# A helical minibinder for an HxlR-type helix-turn-helix protein

A phenylalanine stands out from a helix of the target, offering a broad aromatic face to an approaching binder. The target is an HTH hxlR-type domain-containing protein from Spirochaetota, and the binder has 88 residues. All structures here are computed, and every change in binding is a prediction rather than a measurement.

Target sequence: MAQAAAKAEAGRVCSTVERAFALLGKKWAGLIVHVLAGGPRHFCEVQQAIGSLSARMLAARMKELEAEGLVARTVETGSPVRVRYALTEKGRALEPALRGVEQWARKWLSS

Starting binder: DDDGDDDDEDSEADRRFTRNAIKIAKSVIREAADDPKFTLKDAKKKLERKLLKFLKKVGNPAPWKVFFVLLMIIMIEMPLKPLYKIMQ

Predicted complex (target, then binder):
Amino acid sequence: MAQAAAKAEAGRVCSTVERAFALLGKKWAGLIVHVLAGGPRHFCEVQQAIGSLSARMLAARMKELEAEGLVARTVETGSPVRVRYALTEKGRALEPALRGVEQWARKWLSS
Amino acid sequence: DDDGDDDDEDSEADRRFTRNAIKIAKSVIREAADDPKFTLKDAKKKLERKLLKFLKKVGNPAPWKVFFVLLMIIMIEMPLKPLYKIMQ
């Protein structure tokens, strides 16, 4: 009984892991979220922060992150018109993990 | 275009990388469910070891791959906690 319950829960955990990381494991997706965790950014600012990310790829990832409710897009009226991206409340829930990555990388990559 | 790996592609190699990393995480979760002596600390440590070895095999991995693996290592505790509550 306890073993059967553990196996059933492992199946649910595996399914959750697959769904979450299928999104975050798309090329550049995690780095984009990390950049936006530092605050709202315009499109070109995100592209510059990552460096080797084409505009086409960035636009595709933003659309996917927006569709999953992690990123919100705001059109800033003005001259010129600009688009700004920010994490939603759902996206900001990843912030503790993002801080953990920074701390882990600092220890692992220090020299 | 060229042999650069920073352009506008979702290559099969990139999809395979992500799929393989997820497969590693799932195998550790299944191991935890099958062995009551395999603690949460053991699971986190084994996942870290396997994913870093996997990342090292890629050789000079793109920054997004490194970030994804680190994020997976950090985040795995969240889904593992409910599993270990049931196993107690």
């Amino acid at each position: 009984m306890a073993q059967a319950a553990a196996k059933a829960e492992a199946g649910r955990v595996c399914s959750t892991v697959e769904r979450a990381f299928a999104l975050l494991g798309k090329k550049w997706a995690g780095l984009i979220v990390h950049v936006l965790a530092g605050g709202p950014r315009h499109f070109c600012e995100v592209q510059q922060a990552i460096g080797s990310l084409s505009a086409r790829m960035l636009a595709a990832r933003m659309k996917e992150l927006e569709a999953e409710g992690l990123v919100a897009r705001t059109v800033e009226t003005g001259s010129p018109v600009r688009v700004r991206y920010a994490l939603t409340e759902k996206g900001r829930a990843l912030e503790p993990a993002l801080r953990g990555v920074e701390q882990w990388a600092r220890k692992w990559l220090s020299s | 275009d060229d042999d650069g790996d920073d352009d506008d592609e979702d290559s099969e190699a990139d999809r395979r990388f992500t799929r393989n990393a997820i497969k590693i995480a799932k195998s550790v979760i299944r191991e935890a469910a099958d062995d009551p002596k395999f603690t949460l600390k053991d699971a986190k440590k084994k996942l870290e070891r396997k994913l870093l070895k996997f990342l090292k095999k890629v050789g000079n991995p793109a920054p997004w791959k490194v970030f994804f693996v680190l994020l997976m290592i950090i985040m795995i505790e969240m889904p593992l906690k409910p599993l270990y509550k049931i196993m107690q």

That phenylalanine is the target's F21, touched by the binder's I22, F68, M72 and M75. Binder helix 1 follows the target from A10 to G25. Helix 3 reaches from the target's L31 and W104, past A97 and V101, to A6. An acidic loop at the binder's N-terminus lies near the target's K27 and R61.

Mutations always refer to the binder. Each variant is compared with the reference, the best design so far, which is initially the starting binder.

## D8->M

D8->M leaves the predicted likelihood of binding about the same. In the N-terminal loop, aspartate and methionine both only graze the target's S54, R56 and M57, so the charge seems to contribute little. The reference stays.

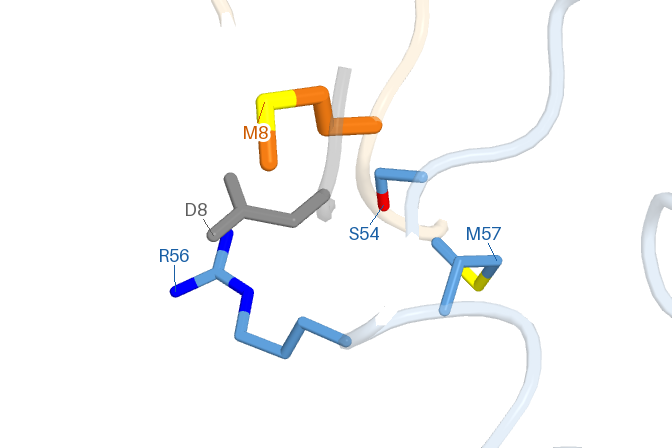
D8->M near the target's S54, R56 and M57, with the old side chain gray, the new one orange and target residues blue. The close-ups each come from a single predicted structure, whose polar contacts are dashed; the text counts only contacts that most of the models share.

## L83->A

With L83->A, the binder is less likely to bind, by the model. Leucine, late in helix 3, rests against the target's A6, E9 and A10. Alanine keeps no lasting contact, and the binder's I86 loses the target's E9. New contacts from the binder's M78 and Y84 apparently cannot replace this nonpolar cover, and L83 is retained.

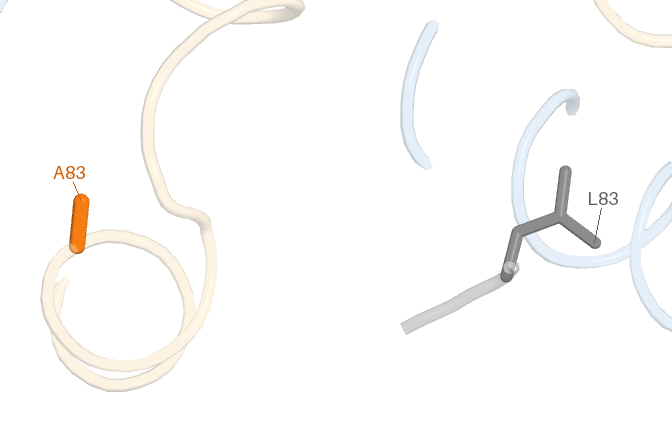
L83->A, with the old binder laid onto the new pose and no target residue close enough to draw.

## L71->K

The model finds L71->K far less likely to bind. Leucine in helix 3 lies against the target's A97 and V101, whereas the lysine variant cannot be placed reliably at all. A likely reason is the cost of burying a charge among side chains that cannot neutralize it. The mutation is dropped.

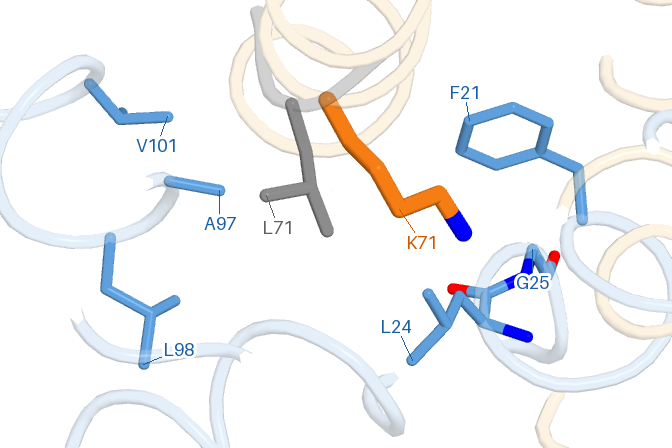
L71->K laid onto the earlier design's pose, with the target's F21, L24, G25, A97, L98 and V101.

## D8->A + L70->I + L83->A

D8->A + L70->I + L83->A lowers the predicted chance of binding. The binder's A8 remains peripheral, and I70 keeps leucine's contacts with the target's V101 and W104. A83 leaves the target's A6, E9 and A10, merely brushing T16 and A20. Since L83->A is unfavorable alone, it may account for the decline. None of these is kept.

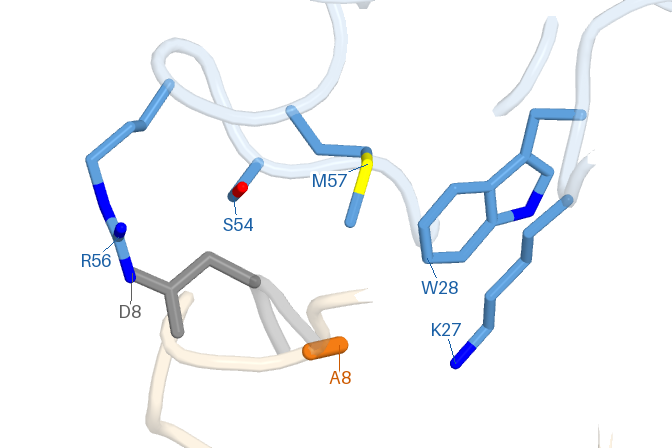
D8->A near the target's K27, W28, S54, R56 and M57.

## L70->T

L70->T is about as likely to bind as the reference, by the model. Threonine, though smaller and more polar, still meets the target's V101 and W104. This helix 3 position appears not to need a full leucine, but the reference is unchanged.

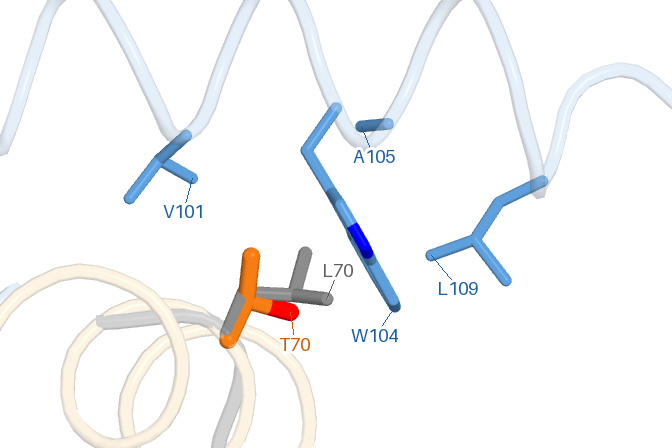
L70->T beside the target's V101, W104, A105 and L109.

## D7->W

The prediction hardly moves for D7->W. Aspartate skims the target's K27, while tryptophan skims S54 and M57. The large ring finds no pocket from this loop position and is not adopted.

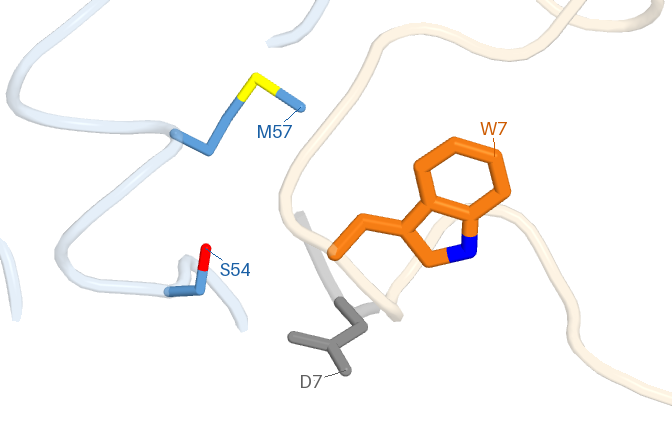
D7->W near the target's S54 and M57.

## W64->M + F67->Q + L70->D

Together, W64->M + F67->Q + L70->D make binding less likely in the model. All lie in helix 3. Tryptophan spans the target's K26, K27 and L31, but methionine retains only K27. Glutamine gives up phenylalanine's hold on the target's G30, L31, H34, L98 and V101, and aspartate scarcely reaches V101 and W104.

The binder's T18 also loses its hydrogen bond to the backbone of the target's G25. No single mutation can be blamed, and the set is discarded.

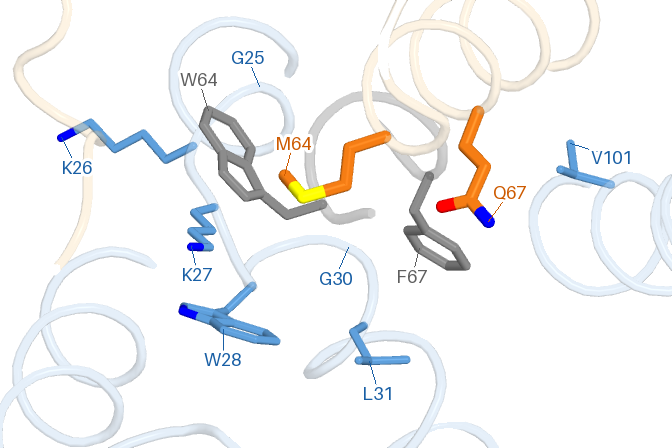
F67->Q and W64->M with the target's G25, K26, K27, W28, G30, L31 and V101.

## M87->L

M87->L makes no appreciable difference to predicted binding. At the end of helix 3, either side chain covers the target's A6, as one might expect of similarly sized nonpolar groups. Methionine stays.

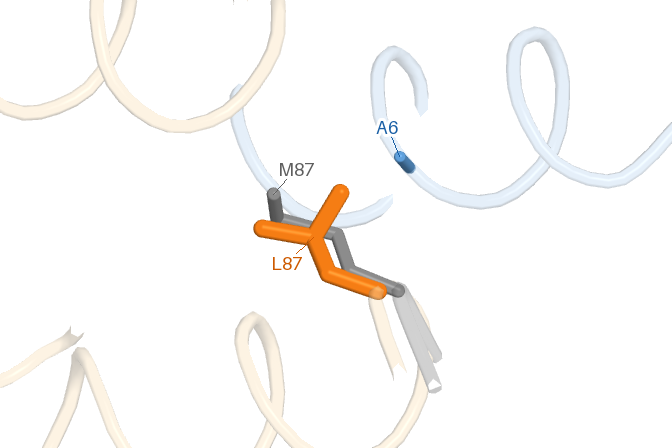
M87->L beside the target's A6.

## L70->Q

By the model, L70->Q is neither more nor less likely to bind. Glutamine preserves the contacts with the target's V101 and W104, and the binder's V66 now meets W104 too. As with threonine, an uncharged polar group is tolerated, perhaps because it can still reach water. The reference holds.

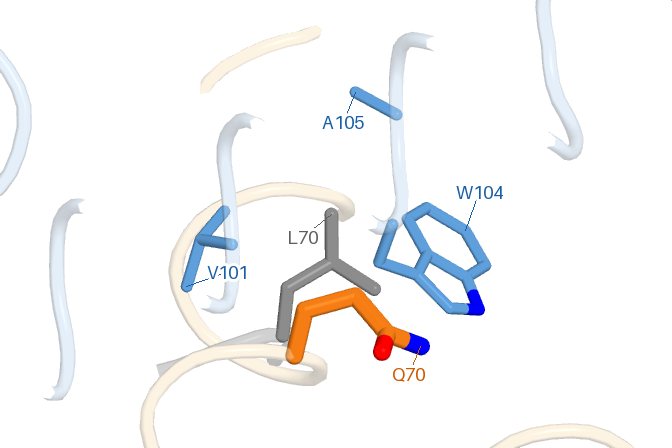
L70->Q beside the target's V101, W104 and A105.

## T18->V + I29->M + L70->Y

Binding becomes far less likely, by the model, with T18->V + I29->M + L70->Y. No dependable pose emerges. In the reference, helix 1 uses T18 to hydrogen-bond to the target's G25 and I29 to cover A10, V13, C14 and V17.

Valine lacks the hydroxyl for that bond, methionine changes the shape of a close-fitting side chain, and tyrosine adds bulk beside the target's W104. Any of these could contribute, and none is carried forward.

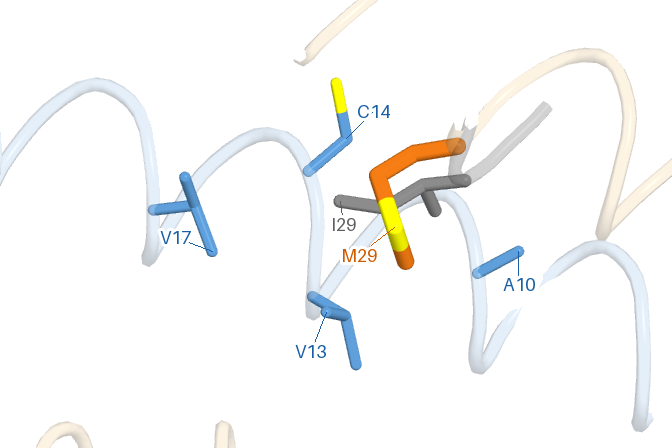
I29->M with the target's A10, V13, C14 and V17.

## T18->Q

T18->Q is less likely to bind, according to the model. Glutamine still touches the target's G25 but loses the backbone hydrogen bond, despite being polar itself. Glycine leaves the backbone accessible, and threonine's short reach probably places its hydroxyl at a suitable distance. The binder's L71 and P79 gain contacts without rescuing the variant, so T18 remains.

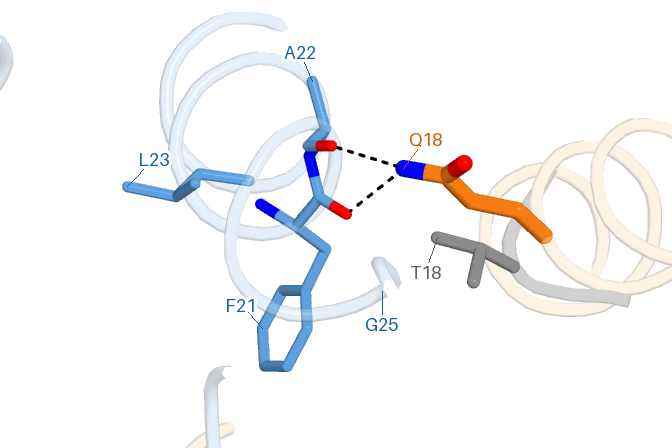
T18->Q near the target's F21, A22, L23 and G25.

## D34->Y

D34->Y comes out level with the reference in predicted binding. In helix 1, aspartate only brushes the target's K7, whereas tyrosine lies against it. An added contact at the rim need not improve a design, and this one is not kept.

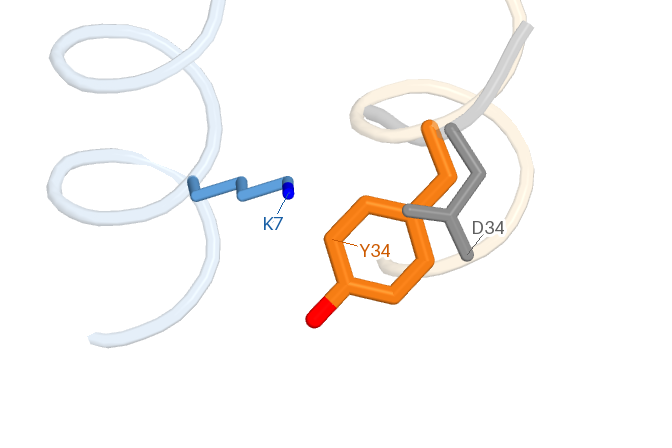
D34->Y beside the target's K7.

## D5->E + D34->G + L52->V

The modelled likelihood of binding is essentially unchanged by D5->E + D34->G + L52->V. Loop position 5 has no persistent partner in either form, and glycine gives up a faint contact with the target's K7. In helix 2, valine loses leucine's contact with the target's W104, which seems dispensable in this combination. The reference stands.

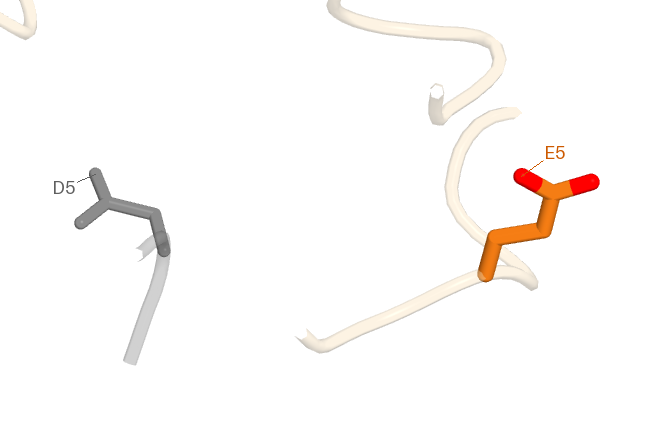
D5->E, with the old binder laid onto the new pose and no target residue near enough to draw.

## V66->I

V66->I leaves the binder about as likely to bind, by the model. Neither side chain in helix 3 holds a consistent contact with the target, although the binder's P79 now touches the target's V13. Valine is retained.

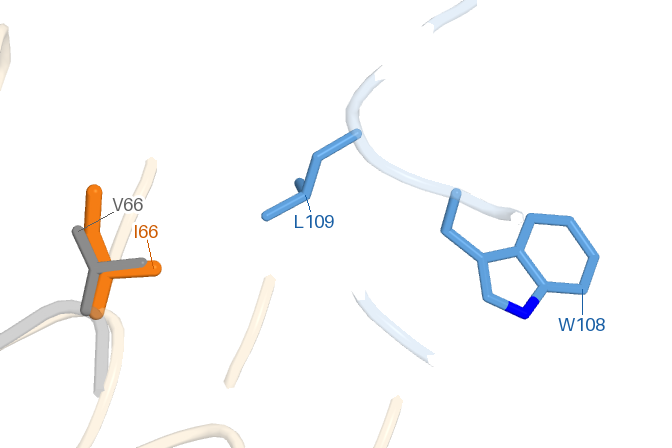
V66->I near the target's W108 and L109.

## F67->V

For F67->V, the model sees little change in the chance of binding. Valine keeps the target's V101 but loses G30, L31, H34 and L98. The contacts do not explain why so large a loss is tolerated, though it suggests that phenylalanine contributes less than its footprint implies. The reference is unchanged.

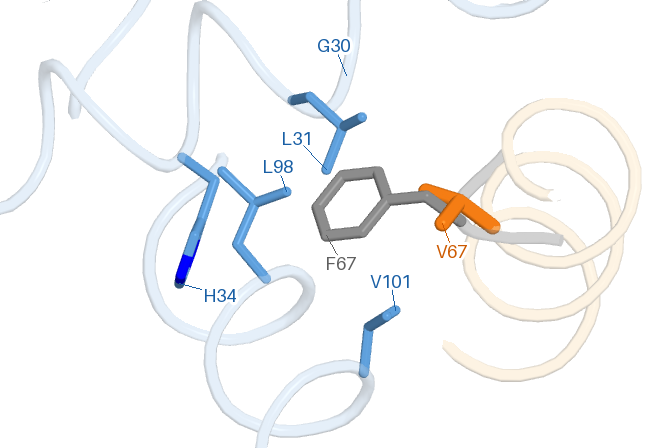
F67->V with the target's G30, L31, H34, L98 and V101.

## A33->R

A33->R makes the binder less likely to bind in the model. Alanine in helix 1 lies just off the target's A6 and A10, and arginine presses against A10. Although some contacts appear elsewhere, the binder's I29 loses the target's V13, and L83 loses E9 and A10. The long, charged side chain may crowd its neighbors out of position, so alanine stays.

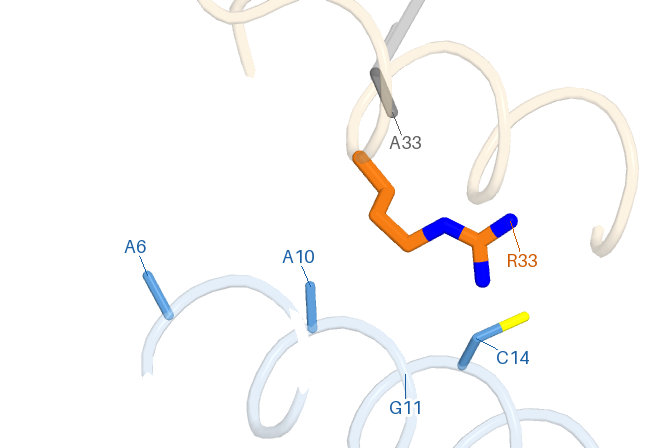
A33->R near the target's A6, A10, G11 and C14.

## F67->H

F67->H is more likely to bind, by the model. Histidine keeps the contacts with the target's G30, L31 and H34, gives up L98 and V101, and adds a hydrogen bond to H34.

The advantage plausibly comes from a ring that both fits the surface and pairs with a polar partner. Phenylalanine and valine cannot make this bond, and glutamine, tried alongside other mutations, does not stay in contact. This variant becomes the reference.

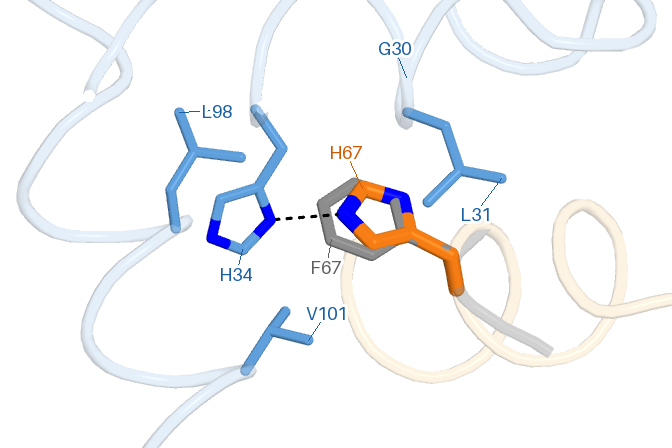
F67->H with the target's G30, L31, H34, L98 and V101.

## I22->R

Adding I22->R makes predicted binding far less likely. Isoleucine in helix 1 sits against the target's E18 and F21. Arginine touches F21 and A22 but forms no salt bridge with E18. The binder's T18 loses its hydrogen bond, while K26 and I29 lose the target's C14 and A10, respectively. Arginine seems to unseat the helix, and the reference keeps I22.

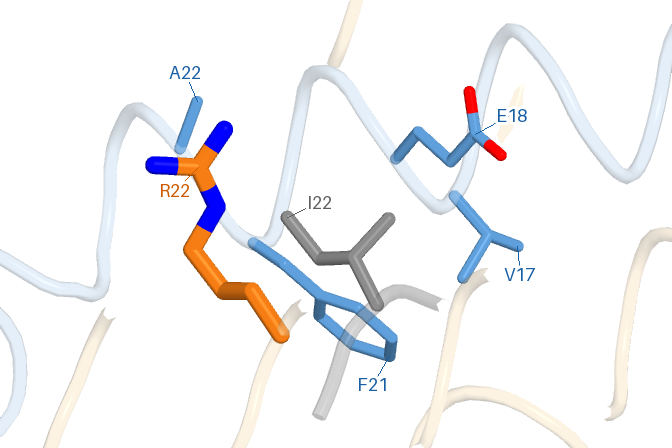
I22->R with the target's V17, E18, F21 and A22.

## D8->G + F68->L + P79->A

With D8->G + F68->L + P79->A, the model rates binding as more likely. Glycine removes a salt bridge that D8 makes to the target's R56 in the current reference. In helix 3, L68 keeps the target's F21 and G25 but releases L24, and A79, like proline, only grazes V13.

Elsewhere, the binder's L71 gains the target's F21, I76 gains V17 and K26 lies closer against E18, while helix 1 sheds some other contacts. A smaller residue at 68 and the removal of a helix-straining proline may let helix 3 settle, but no variant separates the effects. All three mutations are kept.

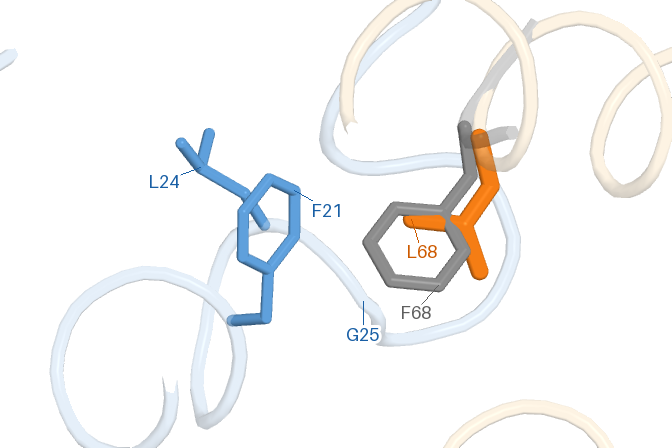
F68->L with the target's F21, L24 and G25.

## The resulting design

The best design carries D8->G + F67->H + F68->L + P79->A. By the model, it is far more likely to bind than the starting binder, and its interface is predicted with confidence.

Final binder: DDDGDDDGEDSEADRRFTRNAIKIAKSVIREAADDPKFTLKDAKKKLERKLLKFLKKVGNPAPWKVHLVLLMIIMIEMALKPLYKIMQ

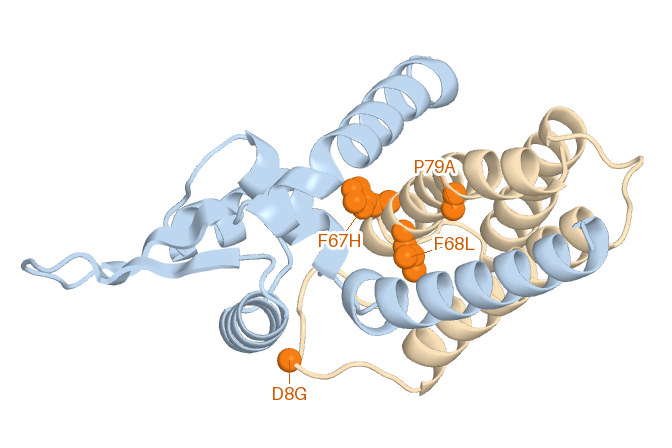
The final complex, with the target pale blue, the binder pale orange and side chains that differ from the start as orange spheres.

## What this target wants

The predictions favor a nonpolar core over the target's F21, A97 and V101, supplied by the binder's I22 and L71 together with L68, M72, I74 and M75. They also favor leucine at binder position 83 to cover the target's A6, E9 and A10, with a small residue nearby at 33.

Polar groups are favored where they have a well-placed partner: the binder's T18 at the backbone of the target's G25, and H67 beside the target's H34. Acidic binder residues pair with the target's K27, R56 and R61, although positions 7 and 8 tolerate losing their charge. Position 70 accepts leucine, threonine or glutamine.

The predictions argue against long, positively charged side chains at binder positions 22, 33 and 71, against shortening L83 to alanine, and against giving up the hydrogen bond from T18.